User: The target is a bacteriophage CI repressor N-terminal domain-containing protein from Nitrospina: MGFTDAFNRIRLETDLQTQEELACFLGIRESSVSGAKKRGRFPTGWAEKVSRHYNLRYEWIMEGHEPKRLVPGMNPAEIQQLMDRFWWALLHGSDAGRTRLKETVESVYREARESK

The starting design is a 66-residue minibinder: SEEALRRLIRASEDLRRATNNLKRALEEHGGNIEDEEVKEAFFELLEAMAEVIDEFMEYERELRRQ

Predicted complex (target, then binder):
């Protein structure tokens, strides 16, 4: 429940690096964040918002208890690697392979849209 | 043709932009694939991928006619 420890864990895994950035994300005044820091507690409602938005377990934020995530997140660097492989396949593939690639992309798109 | 090349270049630029948008959305949301902004960026990426494939295949077909 220590404010500094909880916010350090948030900084480790999110783009929320400063009290101002945290305040902006929470929709509150920066003075409210500095007040919580002075009191030495990280408010549970703030941790719940960060947890839901950033795919971090509430218990990991507040107490440091593993795992930090229940559902594996997707790494931005993995996206670039997949796109490099997509380009390789497109540039060096057969016409049949390129057609199959398009059909797969469209099928995944359609299925995802319809399941909502 | 020059038109086919221009369309391919534009589709490639759109795909690069969609890729970067998804990366930014993932960074902002801690890799959360359930976030609505991340989902929309994924859908936009899939659309751009389909377009690039179409334009690449059309460009290749036109080159072979020359």
């Amino acid at each position: 429940m220590g404010f500094t420890d909880a916010f350090n864990r948030i900084r480790l895994e999110t783009d929320l690096q400063t009290q101002e950035e945290l305040a902006c994300f929470l929709g509150i005044r920066e003075s409210s964040v500095s007040g919580a820091k002075k009191r030495g507690r990280f408010p549970t409602g703030w941790a719940e918002k960060v947890s839901r938005h950033y795919n971090l377990r509430y218990e990991w934020i507040m107490e440091g208890h593993e795992p930090k995530r229940l559902v594996p997140g997707m790494n931005p660097a993995e996206i670039q690697q997949l796109m490099d492989r997509f380009w390789w396949a497109l540039l060096h593939g057969s016409d049949a392979g390129r057609t199959r690639l398009k059909e797969t992309v469209e099928s995944v798109y359609r299925e995802a849209r319809e399941s909502k | 043709s020059e038109e086919a090349l221009r369309r391919l270049i534009r589709a490639s630029e759109d795909l690069r932009r969609a890729t970067n948008n998804l990366k930014r959305a993932l960074e902002e949301h801690g890799g959360n694939i359930e976030d609505e902004e991340v989902k929309e960026a994924f859908f936009e990426l899939l659309e751009a991928m389909a377009e690039v494939i179409d334009e690449f295949m059309e460009y290749e077909r036109e080159l072979r006619r020359q």

Where do they meet?

Model: Two binder helices cover a largely hydrophobic, mostly helical surface. The first lies against target Pro76, Ile79, Met83 and Trp87, while the second reaches target Phe86, Leu90, Val105 and Tyr109, with charged residues along the rim. All structures and outcomes here are computed predictions, and none comes from a measurement.

User: With the starting design as the reference, what does M49F/A50V do in the binder?

Model: Predicted binding is weaker, so the reference stays. In helix 2, binder Met49 fits among target Met83, Phe86 and Val105, while binder Ala50 only grazes target Val105 and Glu106. The new design has no reliable placement on the target. A rigid ring may fit poorly where flexible methionine sits, but the two mutations cannot be separated.

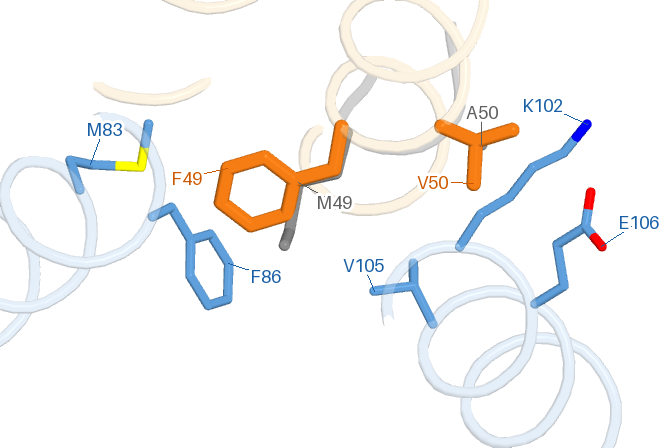
M49F/A50V near target Met83, Phe86, Val105 and Glu106, with old side chains gray, new ones orange and target residues blue. Only one of the repeated predictions is pictured each time, with dashes for its possible hydrogen bonds; the discussion ignores those that don't recur across predictions.

User: What about L45A?

Model: Predicted binding is about the same, and the mutation is not kept. Shortening this helix 2 side chain removes its contact with target Met83. Elsewhere, binder Glu34 meets target Val71 and binder Val52 meets target Phe86, which may compensate.

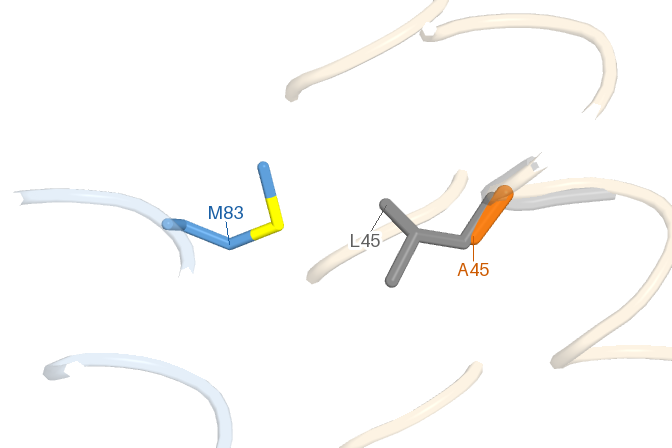
L45A beside target Met83.

User: How does I53V fare?

Model: The predicted effect is neutral, so binder Ile53 stays in helix 2. Valine, one carbon smaller, still touches target Phe86, Leu90 and Lys102 but no longer reaches Leu101. Binder Ile33 also gains contact with target Val71. Preserving most of the hydrophobic contact seems to be enough.

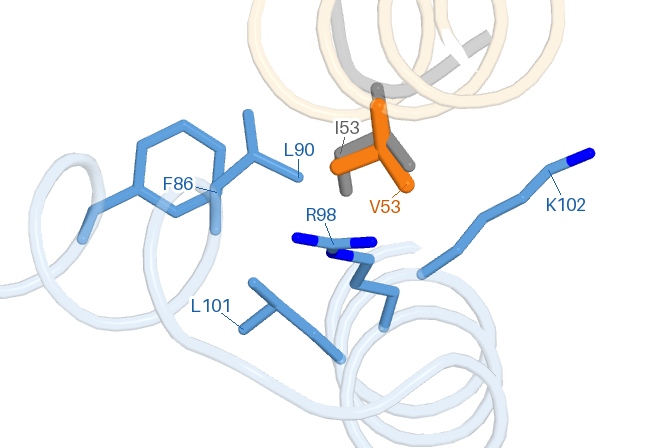
I53V among target Phe86, Leu90, Leu101 and Lys102.

User: And E28I/D54W?

Model: There is little change in predicted binding, and neither mutation is retained. Binder position 28, in helix 1, only brushes target His53 with either side chain. In helix 2, tryptophan gives up the salt bridge from binder Asp54 to target Lys102 but still rests against that lysine, perhaps trading charge attraction for nonpolar contact.

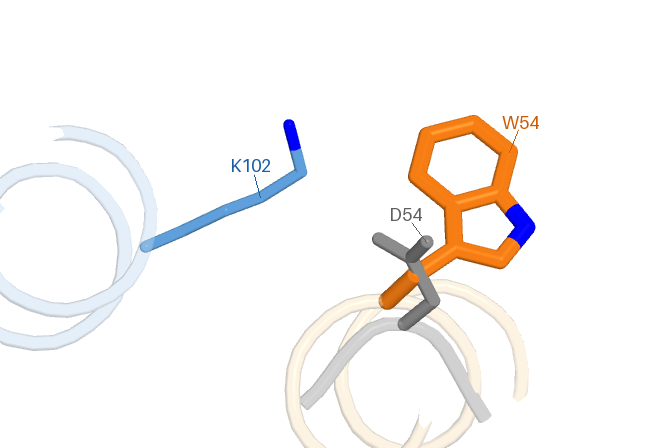
D54W next to target Lys102.

User: What happens with S12Y/T19F?

Model: This pair is predicted to weaken binding and is dropped. In helix 1 of the reference, binder Ser12 lies against target Trp87, and binder Thr19 against target Met83. With two aromatic rings there, no dependable bound arrangement emerges. One or both may be too bulky for a helix lying so close to the target.

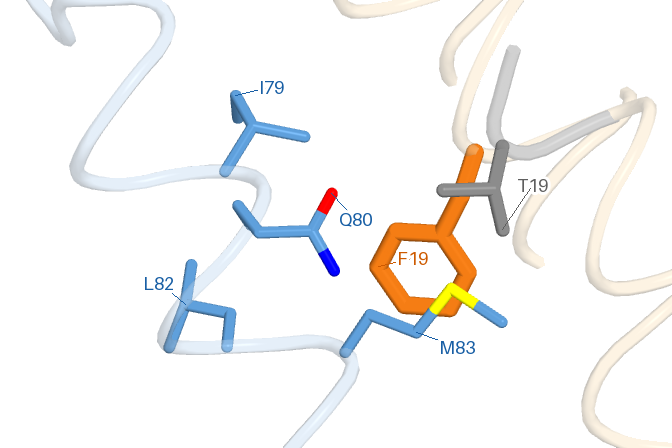
T19F with target Ile79, Gln80, Leu82 and Met83.

User: What does L15M/L45M/V52K do?

Model: Its predicted effect is negative, leaving the reference unchanged. Binder Leu15 in helix 1 contacts target Met83, Phe86 and Trp87, while binder Leu45 and Val52 in helix 2 meet target Met83 and Trp87, respectively. The new design's position is uncertain. Burying a lysine charge in this oily patch is a plausible cause, though either methionine could contribute.

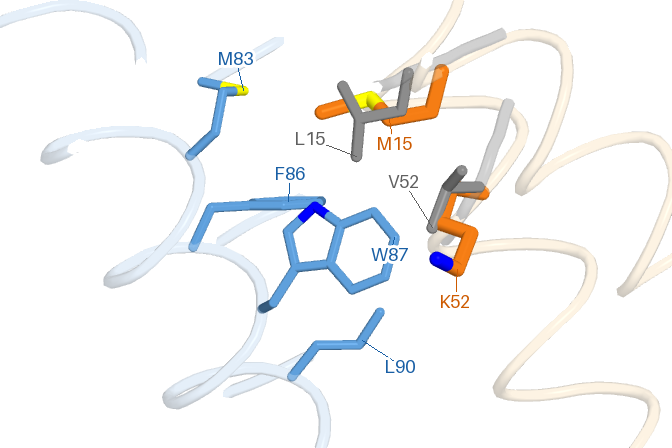
L15M/V52K facing target Met83, Phe86, Trp87 and Leu90.

User: How about L26K/L45N?

Model: Predicted binding is weaker, so both leucines stay. Binder Leu26 in helix 1 touches target Met74 and Ile79, and binder Leu45 touches target Met83. The replacements yield no trustworthy complex. Charged and polar groups probably suit these nonpolar partners poorly, since they would shed water without gaining good hydrogen bonds.

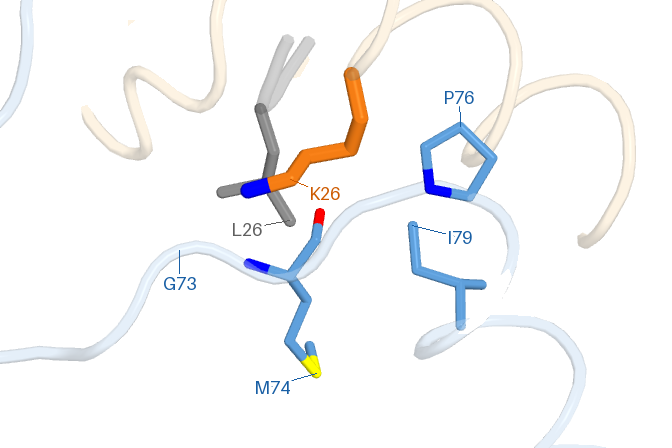
L26K near target Met74, Pro76 and Ile79.

User: What is the result of K23M?

Model: It is predicted to strengthen binding, and this design becomes the reference. Binder Lys23 in helix 1 lies against target Pro76 and Ile79 and hydrogen-bonds to Gln80. Methionine loses that bond but touches all three, while binder Glu27 loses its contact with target Pro76. An uncharged, flexible chain likely suits the proline and isoleucine surface better.

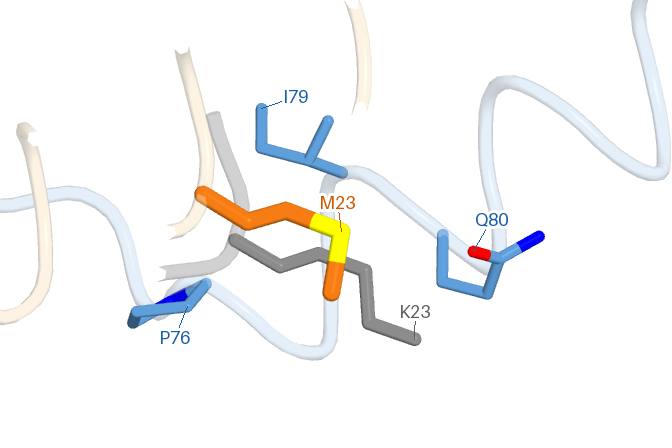
K23M beside target Pro76, Ile79 and Gln80.

User: And M23Y/L46M/V52F?

Model: Predicted binding is far weaker, and the Met23 design remains the reference. There, binder Met23 meets target Pro76, Ile79 and Gln80; binder Leu46 in helix 2 meets target Val105, Val108 and Tyr109; and binder Val52 meets target Trp87. The triple mutant cannot be placed with confidence. The rings may crowd occupied spaces, but no single mutation can be blamed.

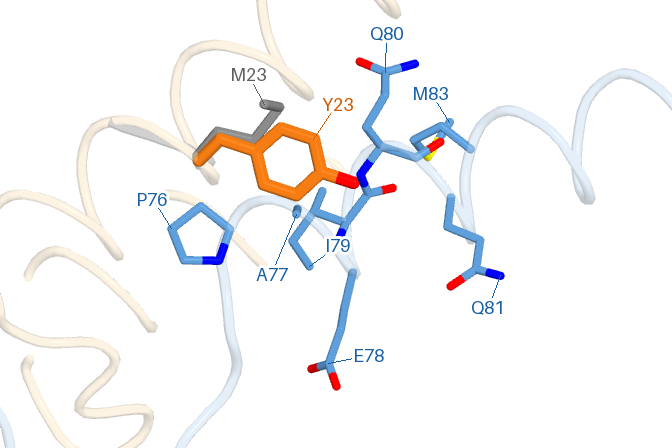
M23Y, laid onto the earlier design's pose, near target Pro76, Ile79, Gln80 and Met83.

User: What does G30I/G31L do?

Model: The predicted effect is strongly negative, so both glycines stay. In the loop between the helices, binder Gly30 and Gly31 form backbone hydrogen bonds with target His53 and Met74, respectively. The mutant has no convincing bound position. Glycine allows backbone angles that other residues disfavor, so the replacements may distort this turn.

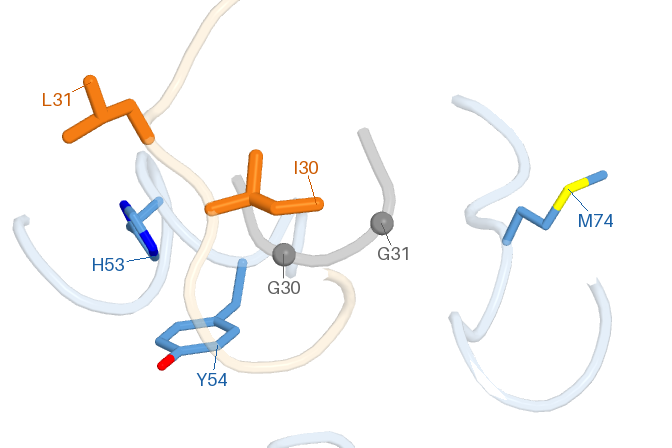
G30I/G31L, laid onto the earlier design's pose, with target His53, Tyr54 and Met74.

User: How does F43I/A50L fare?

Model: Predicted binding is much stronger, and both helix 2 mutations enter the reference. Binder Ile43 keeps phenylalanine's contacts with target Tyr109, Ala112 and Arg113 and adds Lys116. Where alanine hardly reaches the target, binder Leu50 settles against target Val105, Glu106 and Tyr109.

Nearby, binder Phe42 gains target Val108, while binder Leu46 and Asp54 lose close packing with target Val105 and Lys102, respectively. Filling the space at position 50 is an appealing explanation, but the credit belongs to the pair.

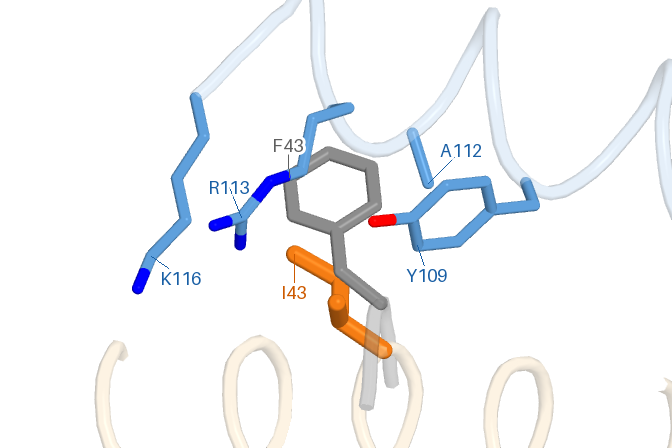
F43I among target Tyr109, Ala112, Arg113 and Lys116.

User: What about L50W?

Model: Tryptophan is predicted to weaken binding, so binder Leu50 stays. The ring touches target Lys102 and Glu106 but loses Val105 and Tyr109. Binder Leu46 and Asp54 recover their earlier contacts, apparently without making up the difference. The ring is probably too large for the hydrophobic spot that leucine occupies.

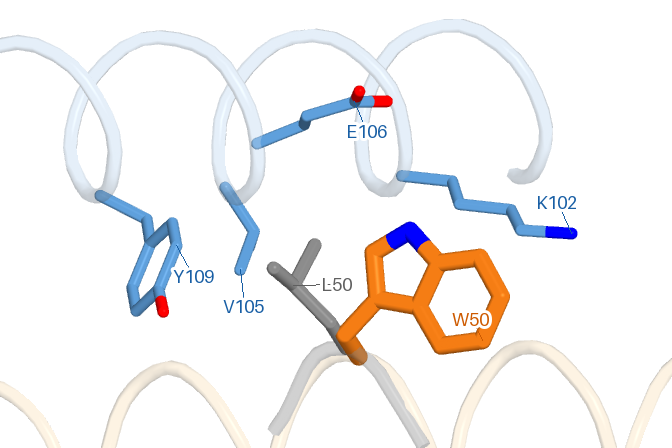
L50W with target Lys102, Val105, Glu106 and Tyr109.

User: What happens with L8F/I9R/L26A?

Model: The predicted effect is positive, and all three helix 1 mutations are carried forward. Binder Phe8 reaches target Trp87, whereas leucine has no stable partner. Position 9 makes no consistent contact either way. Binder Ala26 keeps target Met74 but gives up Pro76 and Ile79.

Elsewhere, binder Leu22 and Leu46 gain target Met74 and Val105, respectively, binder Glu36 forms a salt bridge with target Lys116, and binder Gly31 loses its backbone bond to target Met74. The new aromatic contact may help, although its contribution is not isolated.

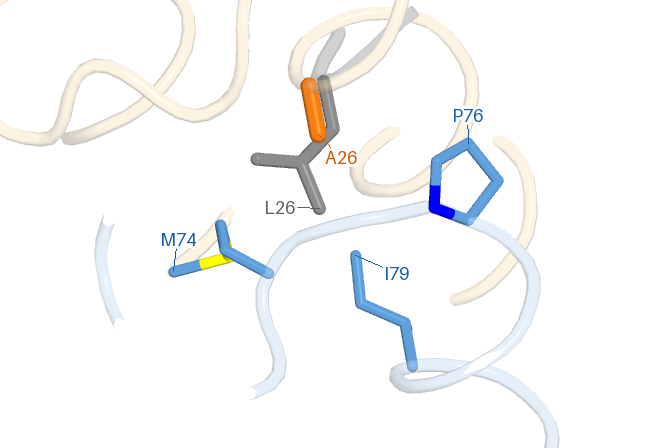
L26A near target Met74, Pro76 and Ile79.

User: And L50W/F56V?

Model: Predicted binding is weaker, and the reference stands. Binder Trp50 touches only target Lys102, abandoning Val105, Glu106 and Tyr109. Farther along helix 2, binder Val56 retains target Leu90 and Arg98 but loses the contact phenylalanine makes with Leu91. Other losses include the salt bridge from binder Glu36 to target Lys116. Since L50W alone is already unfavorable in an earlier design, the cost of F56V is unclear.

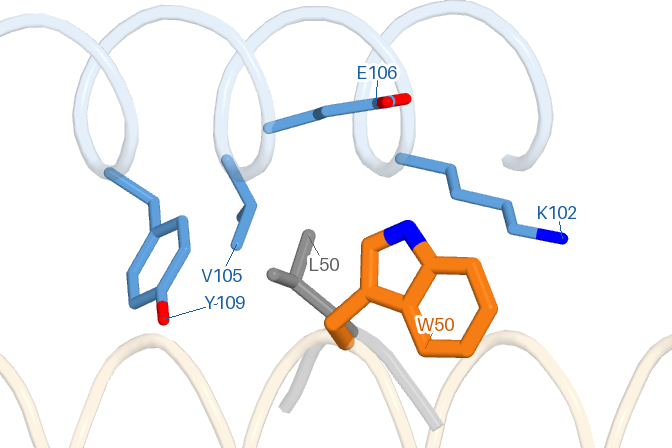
L50W beside target Lys102, Val105, Glu106 and Tyr109.

User: What does E27M/G31K do?

Model: The pair has a negative predicted effect and is set aside. Binder Met27 in helix 1 makes fuller contact with target Pro76 than glutamate does. In the loop, binder Gly31 skims target Leu70, Val71 and Met74, whereas lysine skims only Leu70. Binder Glu36 and Leu46 also lose target Lys116 and Val105, respectively. Replacing glycine may again disturb the turn, though neither loop design tests that alone.

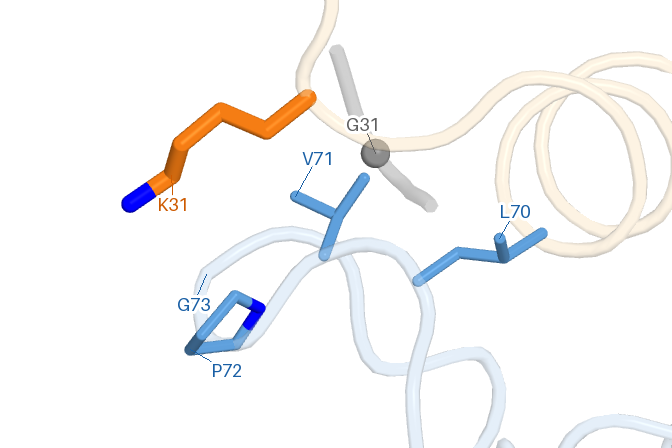
G31K, with the old binder laid onto the new pose, near target Leu70, Val71, Pro72 and Gly73.

User: How about E40D/E60L?

Model: These helix 2 mutations are predicted to strengthen binding, and both are kept. Binder Glu40 has no steady partner in the reference, but the shorter Asp40 forms a salt bridge with target Lys116. Binder Glu60 pairs with target Arg98 yet sits near the like charge of target Asp95. Leucine sacrifices that salt bridge, removes the repulsion and rests against the arginine. Either change, or both, could explain the gain.

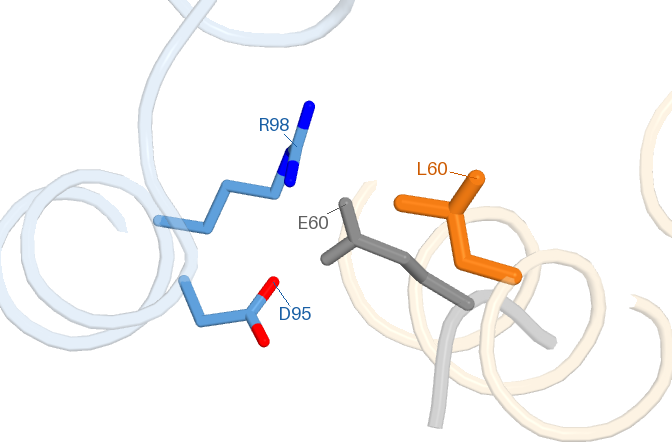
E60L with target Asp95 and Arg98.

User: Which design comes out best overall?

Model: The one carrying L8F/I9R/K23M/L26A/E40D/F43I/A50L/E60L. Its predicted binding is much stronger than that of the starting design, and its interface is modelled with confidence.

Its sequence is: SEEALRRFRRASEDLRRATNNLMRAAEEHGGNIEDEEVKDAFIELLEAMLEVIDEFMEYLRELRRQ

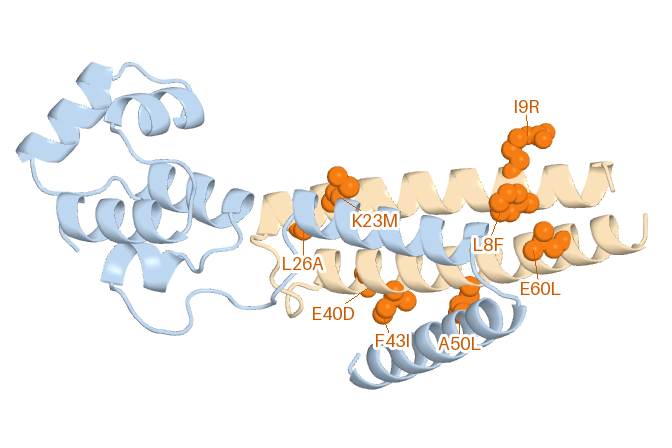
The whole final complex, with the target pale blue, the binder pale orange and side chains that differ from the start as orange spheres.

User: What does this target want from a binder?

Model: The predictions favor a continuous hydrophobic face with carefully sized side chains. At its center, binder Leu15, Met49, Val52, Ile53 and Phe56 cover the target surface around Met83, Phe86, Trp87 and Leu90. Methionine at binder position 23, facing target Pro76 and Ile79, is the only gain traced to a single mutation.

In combination with other changes, the predictions also favor an aromatic ring at binder position 8 beside target Trp87, and medium aliphatic side chains at binder positions 43 and 50 around target Tyr109. At the rim, they favor aspartate at binder position 40 near target Lys116, together with leucine at binder position 60 near target Asp95 and Arg98. Binder positions 45 and 53 each tolerate a smaller nonpolar residue.

The clearest thing to avoid is tryptophan at binder position 50. Grouped mutations also argue against adding rings at close-fitting binder positions such as 12, 19, 49 and 52, placing charged or polar groups against the hydrophobic patch, and replacing the loop glycines at binder positions 30 and 31.